Researcher: The target is the bacterial phosphocarrier protein HPr: MIRKKFVINAKYGVHLRPAVRIYEAIKDSRSKVEIKKDDNVVDARSTLGIITLNILPGDTIEIIVNGPDEQEVIERLTNLIEYQRLGEEDDN

The starting nanobody, numbered sequentially along its chain, is: QVQLQESGGGLVQAGGSLRLSCTYSGQTSSIPQLGWFRQAPGKERETVATIWSLTGGTQYADAVKGRFTISRDNAKDTVYLEMNSLKPEDTAVYYCASRGYSRRGGEFDNWGQGTQVTVSS

Folding the sequences together gives this model.
């Protein structure tokens, strides 16, 4: 099991497009993936769940990955969230 | 394209130590995983150790656990293999390799030319 905290740097936080990108990054994984903000935990495969967390720029979230491919999942999510800023360059 | 160049191979006595280096260059911003592999004469190439670039997770072959350490220096774009307590069966050509984000769970697709390590009794 891997737990990692992220500070969200995307200009508009995690709205529909970033939520879909998170789902797409993990949909074929064999690991359970959860996103936690404050006291709320949602399934990362639920885009509605992700949106309901109301993640804004500057917010800290925790991603929890448990499964056989958890190392690859957390590497992909780290790249998407921190280095691609949830893909916001592709929004323009 | 990622270019990989190994160095640090040579002849060493059994029980000795050696550090291999691999410098990577080119399109390096999208390398999720790097690794060391080896091929002994008459054998197939095998995984020795791998490292995840952003998260730092490492994996080792059973034959080298506790003796070899993979590490990365991001400032120098270099991955290392520290080899301790070397045995004659560690004799092989050692390769550095990288994997891109274009393949989930895919094979390593960029390879160095290899460096010879010879461990004498």
């Amino acid at each position: 099991m891997i737990r990692k905290k992220f500070v969200i740097n995307a200009k508009y936080g995690v709205h529909l497009r970033p939520a879909v990108r998170i789902y797409e990054a993990i949909k074929d994984s064999r690991s359970k993936v959860e996103i936690k903000k404050d006291d709320n935990v949602v399934d990362a495969r639920s885009t509605l769940g992700i949106i309901t967390l109301n993640i804004l720029p500057g917010d800290t979230i925790e991603i929890i990955v448990n499964g056989p491919d958890e190392q690859e999942v957390i590497e992909r999510l780290t790249n998407l969230i921190e280095y691609q800023r949830l893909g916001e360059e592709d929004d323009n | 394209q990622v270019q990989l160049q190994e160095s640090g191979g040579g002849l060493v006595q059994a029980g000795g130590s050696l550090r291999l280096s691999c410098t990577y260059s080119g399109q390096t911003s999208s390398i999720p995983q790097l690794g060391w592999f080896r091929q002994a004469p008459g054998k197939e190439r095998e995984t020795v150790a791998t490292i995840w670039s952003l998260t730092g997770g490492t994996q080792y072959a059973d034959a080298v656990k506790g003796r070899f350490t993979i590490s990365r220096d991001n400032a120098k774009d270099t991955v290392y293999l520290e080899m301790n307590s070397l045995k004659p069966e560690d004799t092989a050509v050692y390769y550095c390799a990288s994997r891109g984000y274009s393949r989930r769970g895919g094979e390593f697709d960029n390879w160095g030319q290899g460096t010879q390590v010879t461990v004498s009794s």

Modeller: All structures and outcomes here are a structural model's predictions, plausible but unverified by measurement.

Researcher: In the binder, Q33 in CDR1 has no stable contact, while L54 in CDR2 packs against target E75, T78, N79 and Y83 and hydrogen-bonds to E75 through its backbone. Would Q33R+L54Y give me a better binder?

Modeller: Yes, a better one is predicted, and it becomes the parent sequence. Y54 keeps the leucine's contacts and R33 makes none. The pose shifts, so binder P32 and T55 pack against target E75, and the binder's S29 backbone bonds to target N79. That reseating may explain the gain.

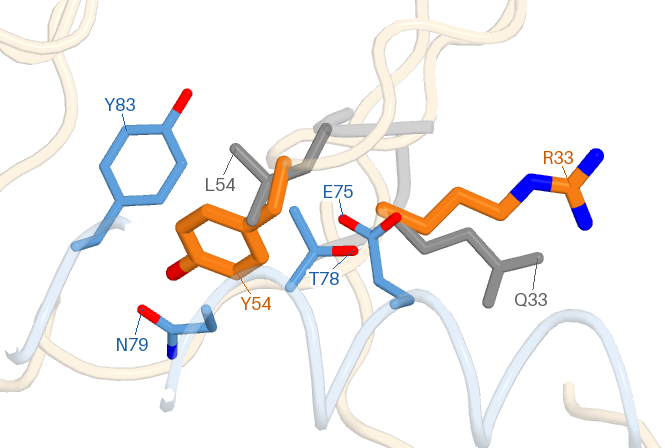
Q33R+L54Y near target E75, T78, N79 and Y83, with old side chains gray, new ones orange and target residues blue. Dashes in these pictures mark polar contacts in a single prediction; some don't hold up in repeat predictions, and the text doesn't count them.

Researcher: Binder Y54 covers that helical patch, and Y101 in CDR3 rests on target E75 and R76. Is binding lower or higher after Y54K+Y101N?

Modeller: Predicted binding is far lower, with no reliable pose. Replacing both rings with polar side chains probably removes too much packing surface.

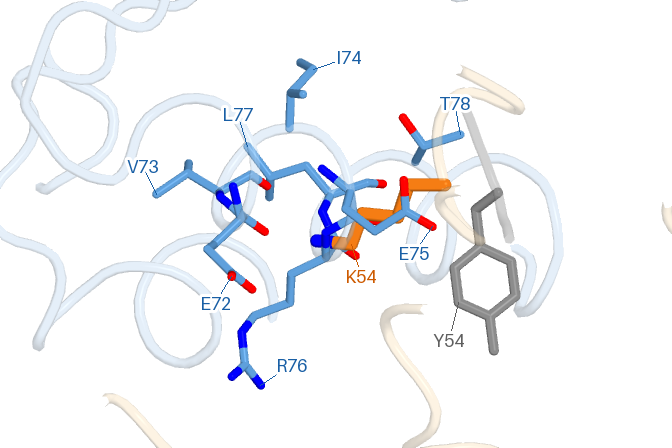
Y54K beside target E75, R76 and T78.

Researcher: Next to binder Y101, the S102 backbone bonds to target E72. How would Y101S+S102N fare against the parent sequence?

Modeller: Likely worse. Neither new residue holds a contact, and binder S29 and P32 lose theirs too. Serine is probably too short to replace the ring.

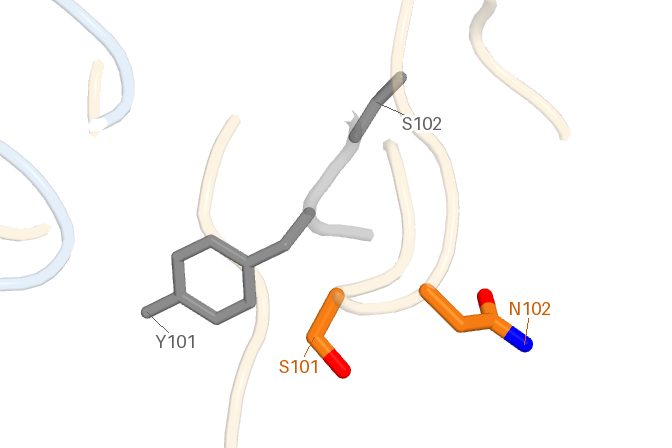
Y101S+S102N, with no target residue near enough to draw.

Researcher: Binder W52 in CDR2 lies against target Q71, E72 and E75. Does W52I+Y54R cost us any binding?

Modeller: Yes, a large loss is predicted, and the binder has no dependable placement. Isoleucine presumably cannot cover what tryptophan does, while arginine puts charge into the patch that Y54 fills.

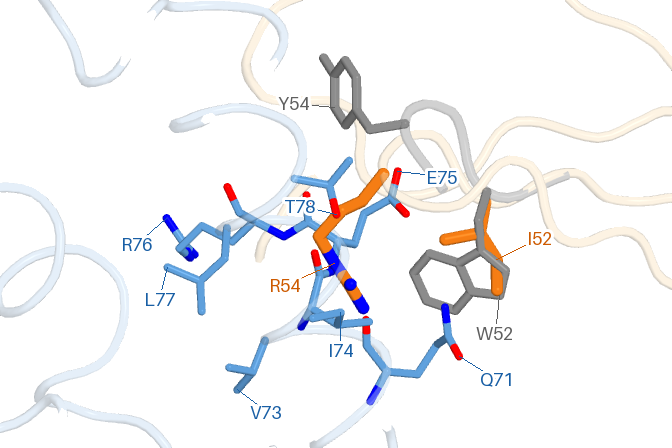
W52I+Y54R near target Q71, E75 and T78.

Researcher: The binder's S29 backbone bonds to target N79, and Y101 packs on E75 and R76. Is S29G+Y101G harmful or helpful?

Modeller: Harmful, in the prediction. G29 loses its contact and G101 only grazes target R76. Binder S102 and R103 let go of target E72 and D28, though R104 picks up the D28 backbone. The glycines may loosen both loops.

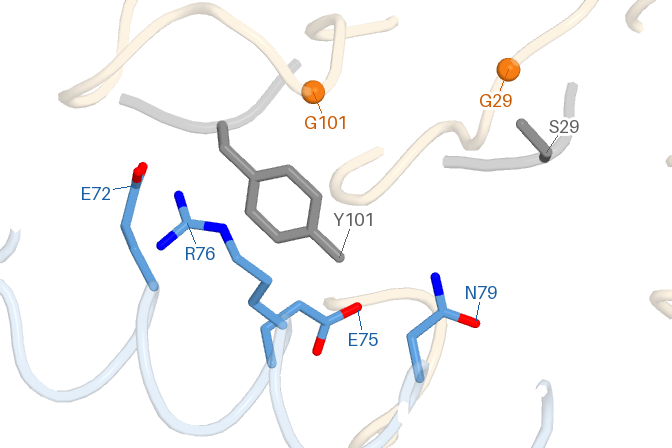
S29G+Y101G near target E72, E75, R76 and N79.

Researcher: Binder W52 and S102 both meet target E72. How does W52T+S102N stack up against the parent sequence?

Modeller: Far behind it, computationally, with no trustworthy pose. S102N also appears in a milder loss, which casts suspicion on shrinking the tryptophan, without isolating it.

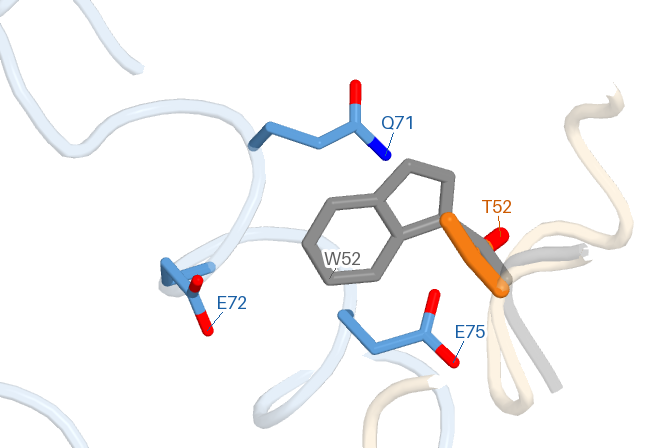
W52T beside target Q71, E72 and E75.

Researcher: Binder P32 and W52 pack on target E75, and the S53 backbone bonds to it. Would P32R+W52N+S53H be a better binder to order?

Modeller: No, it is predicted to be far worse, and its position is uncertain. An arginine near glutamates sounds attractive, but three changes around E75 probably disrupt the fit.

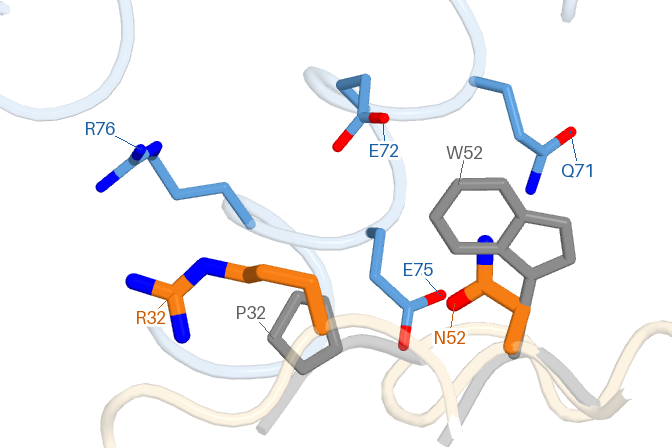
P32R and W52N near target Q71, E72, E75 and R76.

Researcher: Binder S30 brushes target N79. Beside Y54, binder T55 packs on target I74, E75 and T78, bonding to E75 through both backbone and side chain. Does S30T+Y54W+T55I lower or raise binding?

Modeller: It lowers predicted binding sharply, leaving no credible pose. Isoleucine lacks the hydroxyl that bonds to the glutamate, and tryptophan may be too bulky at 54.

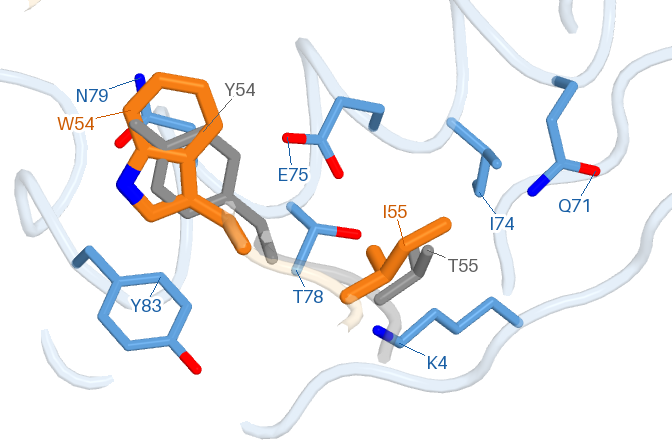
Y54W and T55I near target I74, E75, T78, N79 and Y83.

Researcher: Binder W52 spans target Q71, E72 and E75, and S53 bonds to E75. How would the binder fare with W52F+S53A?

Modeller: Likely far worse than the parent sequence, with no settled pose. The smaller ring may be insufficient, or the serine may help shape the loop; this pair cannot separate the two.

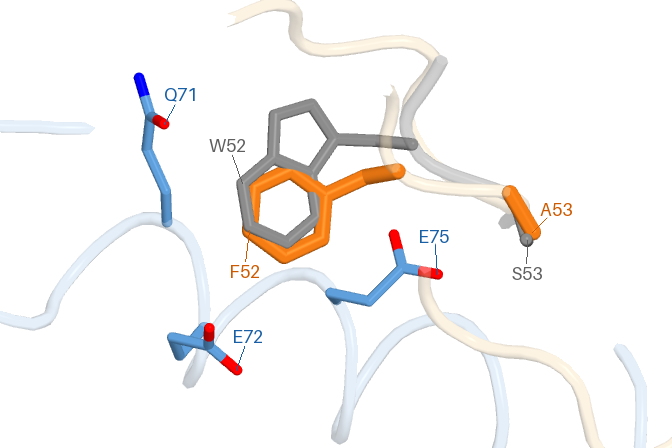
W52F+S53A beside target Q71, E72 and E75.

Researcher: Binder Y101 rests on target E75 and R76, while R103 packs on target D28 and bonds to its backbone. Does Y101L+R103Y cost us anything?

Modeller: No, predicted binding holds about level, and the parent sequence stays. L101 packs on target E72 and R76. Y103 lies against target D28, S29, D69, E72 and V73, with hydrogen bonds to A25 and R30. That wider footprint may offset the lost ring at 101.

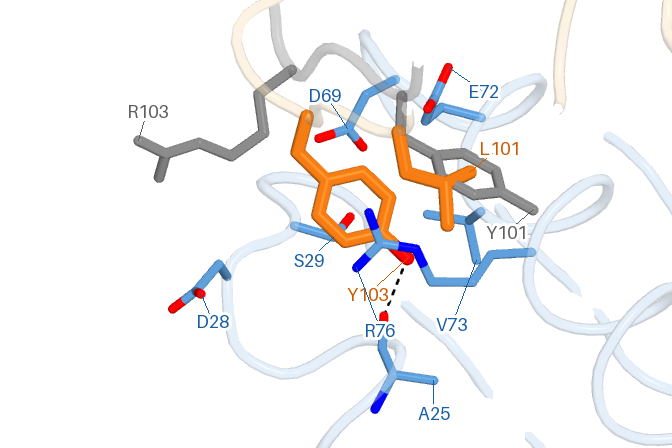
Y101L+R103Y near target A25, D28, S29, D69, E72, V73 and R76.

Researcher: Binder S53 and Y101 both touch target E75. Does S53W+Y101R harm or help the complex?

Modeller: It is expected to harm it. W53 keeps the backbone bond, but R101 packs only on target R76, and binder S29 and R103 lose their contacts. Placing one arginine against another may be unfavorable.

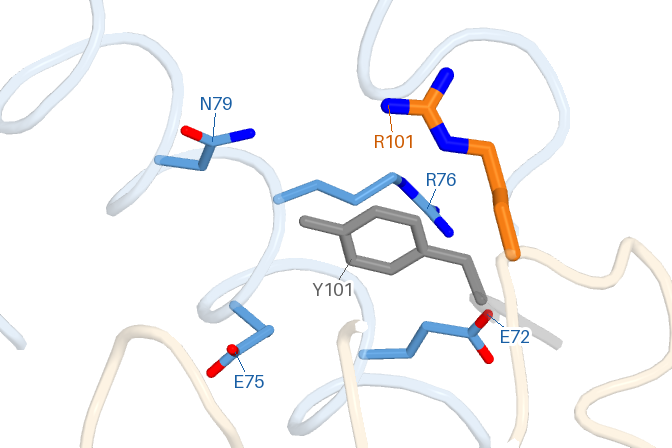
Y101R near target E72, E75, R76 and N79.

Researcher: Binder W52, S53 and T55 together cradle target E75. Where does W52D+S53E+T55K stand against the parent sequence?

Modeller: Far behind in the prediction, with no convincing pose. Two new acids would face target E72 and E75, probably repelling them, and the tryptophan and threonine hydroxyl are gone.

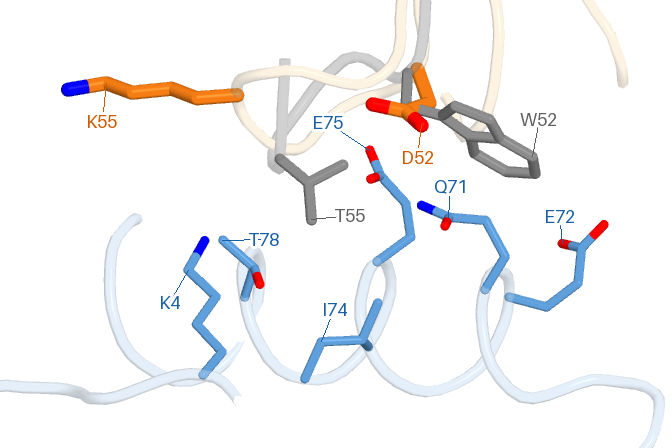
W52D and T55K near target Q71, E72, I74, E75 and T78.

Researcher: Binder R99 in CDR3 forms a salt bridge with target E72, and S30 grazes N79. Would S30V+R99K give me a better binder?

Modeller: No, a far worse one is predicted, without a dependable pose. Lysine keeps the charge but may lack arginine's reach and hydrogen-bond geometry. Valine could also disturb CDR1.

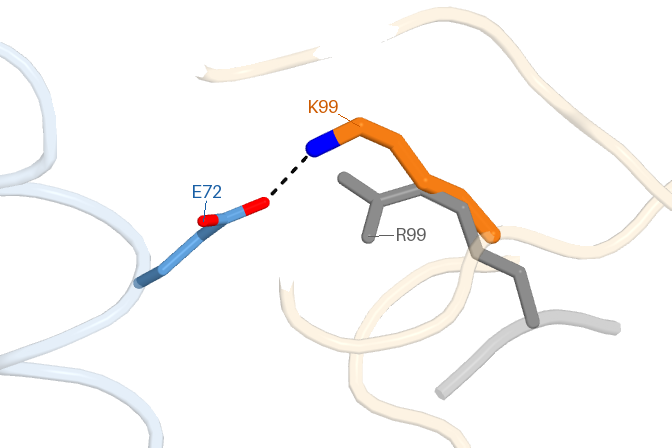
R99K beside target E72.

Researcher: The backbones of binder Y54 and S102 bond to target E75 and E72 respectively, and binder R104 skims target R30. Is binding lower or higher with Y54P+S102R+R104H?

Modeller: Much lower, as modelled, and the placement is unresolved. Proline has no backbone NH to offer E75, a plausible cause, though the CDR3 mutations may contribute.

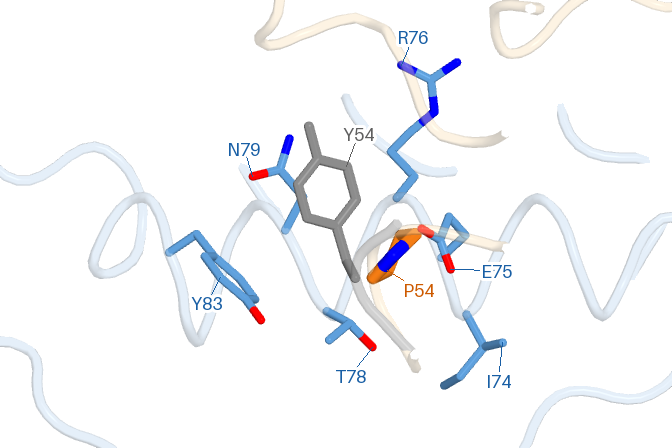
Y54P near target E75, T78, N79 and Y83.

Researcher: Binder G57 in CDR2 has no lasting contact, Y101 packs on target E75 and R76, and R103 holds target D28. How would G57S+Y101F+R103Q fare?

Modeller: Likely better, and it becomes the parent sequence. F101 keeps the same packing, suggesting that the hydroxyl is dispensable. S57 just reaches target Q71, and Q103 touches D28 without the hydrogen bond. Binder S29 and P32 lose their hold, so the contacts don't readily explain the gain.

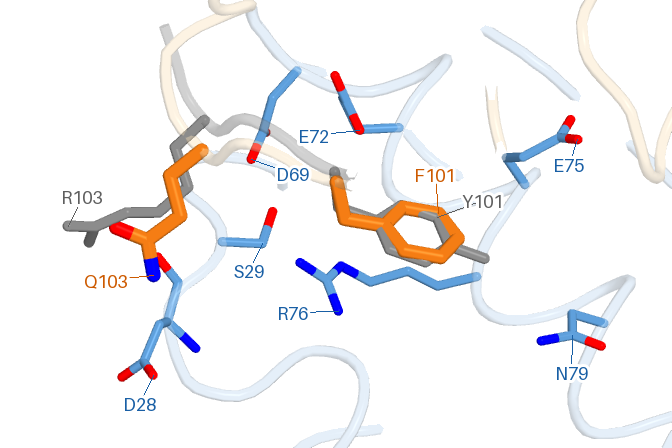
Y101F and R103Q near target D28, E72, E75 and R76.

Researcher: Binder S30 now has no stable contact, and F101 lies on target E75 and R76. Does S30A+F101L cost us binding?

Modeller: Yes, the predicted loss is large. A30 makes no contact, and L101 only skims R76. Leucine was tolerated alongside Y103, so it may need that support, or S30 may matter for loop shape.

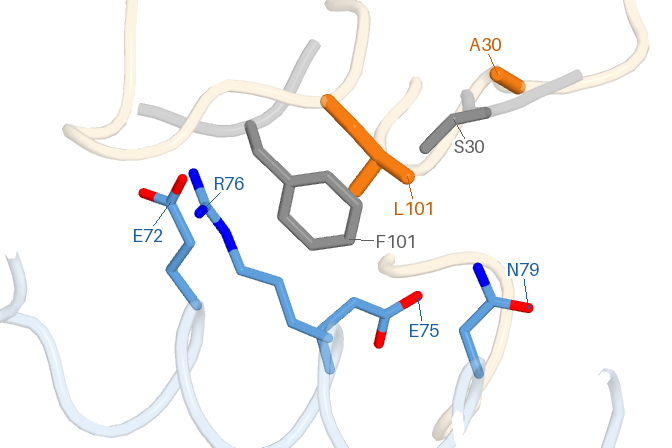
S30A+F101L near target E72, E75, R76 and N79.

Researcher: Binder W52 still covers target Q71, E72 and E75, and Y54 reaches T78, N79 and Y83. Is W52R+Y54V harmful or helpful?

Modeller: Very harmful, by prediction, with no reliable pose. Charge complementarity apparently cannot make up for losing the tryptophan and shortening the side chain at 54.

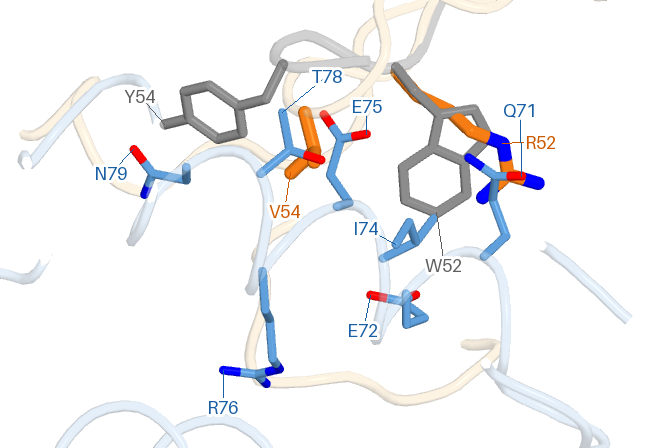
W52R+Y54V near target Q71, E72, E75, T78 and N79.

Researcher: Binder S30 is free of the target, while Y54 and F101 both pack on target E75. How does S30G+Y54D+F101Y stack up?

Modeller: It is predicted to fall far behind, with no clear placement. Tyrosine at 101 served in earlier parent sequences, so likelier causes are the aspartate beside target E75 or a looser CDR1.

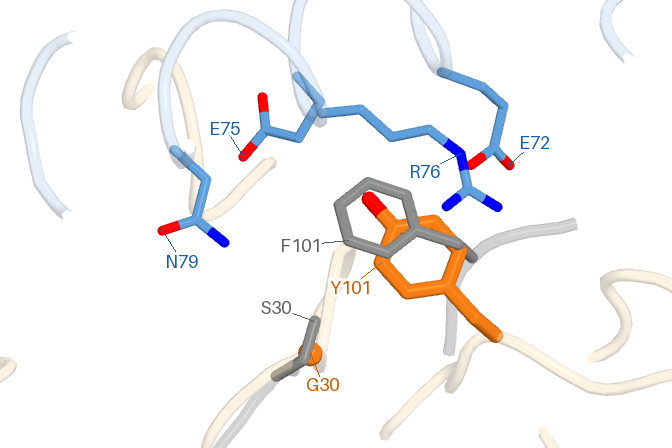
S30G and F101Y near target E72, E75, R76 and N79.

Researcher: Binder P32 now only brushes target E75, and Y54 packs on E75, T78, N79 and Y83. Would ordering P32M+Y54L give me a better binder?

Modeller: Yes, a better one is predicted, and it becomes the parent sequence. M32 packs on target E72, E75 and R76, while the restored leucine keeps the tyrosine's contacts. Binder S57 settles against target Q71 and the F101 backbone bonds to R76, although T55 loses its packing and R99 nears the like-charged R76. Methionine's long, flexible side chain plausibly fills space that proline left open.

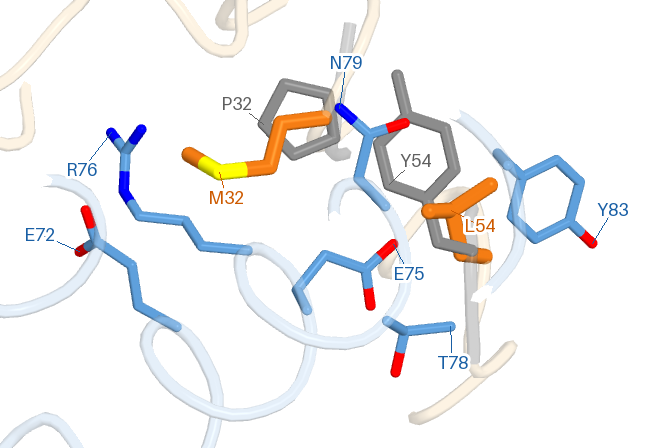
P32M+Y54L near target E72, E75, R76, T78, N79 and Y83.

Researcher: Which design comes out best overall?

Modeller: That one, which differs from the start by P32M+Q33R+G57S+Y101F+R103Q. It is predicted to bind far better than the starting nanobody, with moderate confidence in its interface.

Its sequence is: QVQLQESGGGLVQAGGSLRLSCTYSGQTSSIMRLGWFRQAPGKERETVATIWSLTGSTQYADAVKGRFTISRDNAKDTVYLEMNSLKPEDTAVYYCASRGFSQRGGEFDNWGQGTQVTVSS

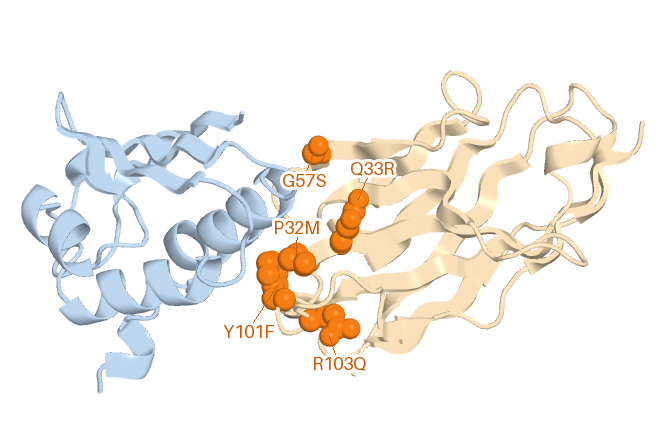
The final complex, with the target pale blue, the binder pale orange and side chains that differ from the start as orange spheres.

Researcher: What does this target want from a binder?

Modeller: The predictions favor a close fit along the target helix from Q71 to Y83, centered on E75. In the binder's CDR2, that means tryptophan at 52, leucine or tyrosine at 54, the threonine hydroxyl at 55, and backbone hydrogen bonds from 53 through 55 to E75. They also favor methionine at binder 32 and an aromatic ring at 101, both lying across target E75 and R76, with arginine at 99 pairing with target E72. Binder 103 appears more tolerant.

They disfavor replacing binder W52, putting charge or proline at 54, adding acids near the target's glutamates, and using tiny or strongly polar side chains at 101. Every mutant that changes binder S30 is also predicted to do far worse, despite its scant contact. Since mutations always come in groups here, each preference for a single position remains an inference.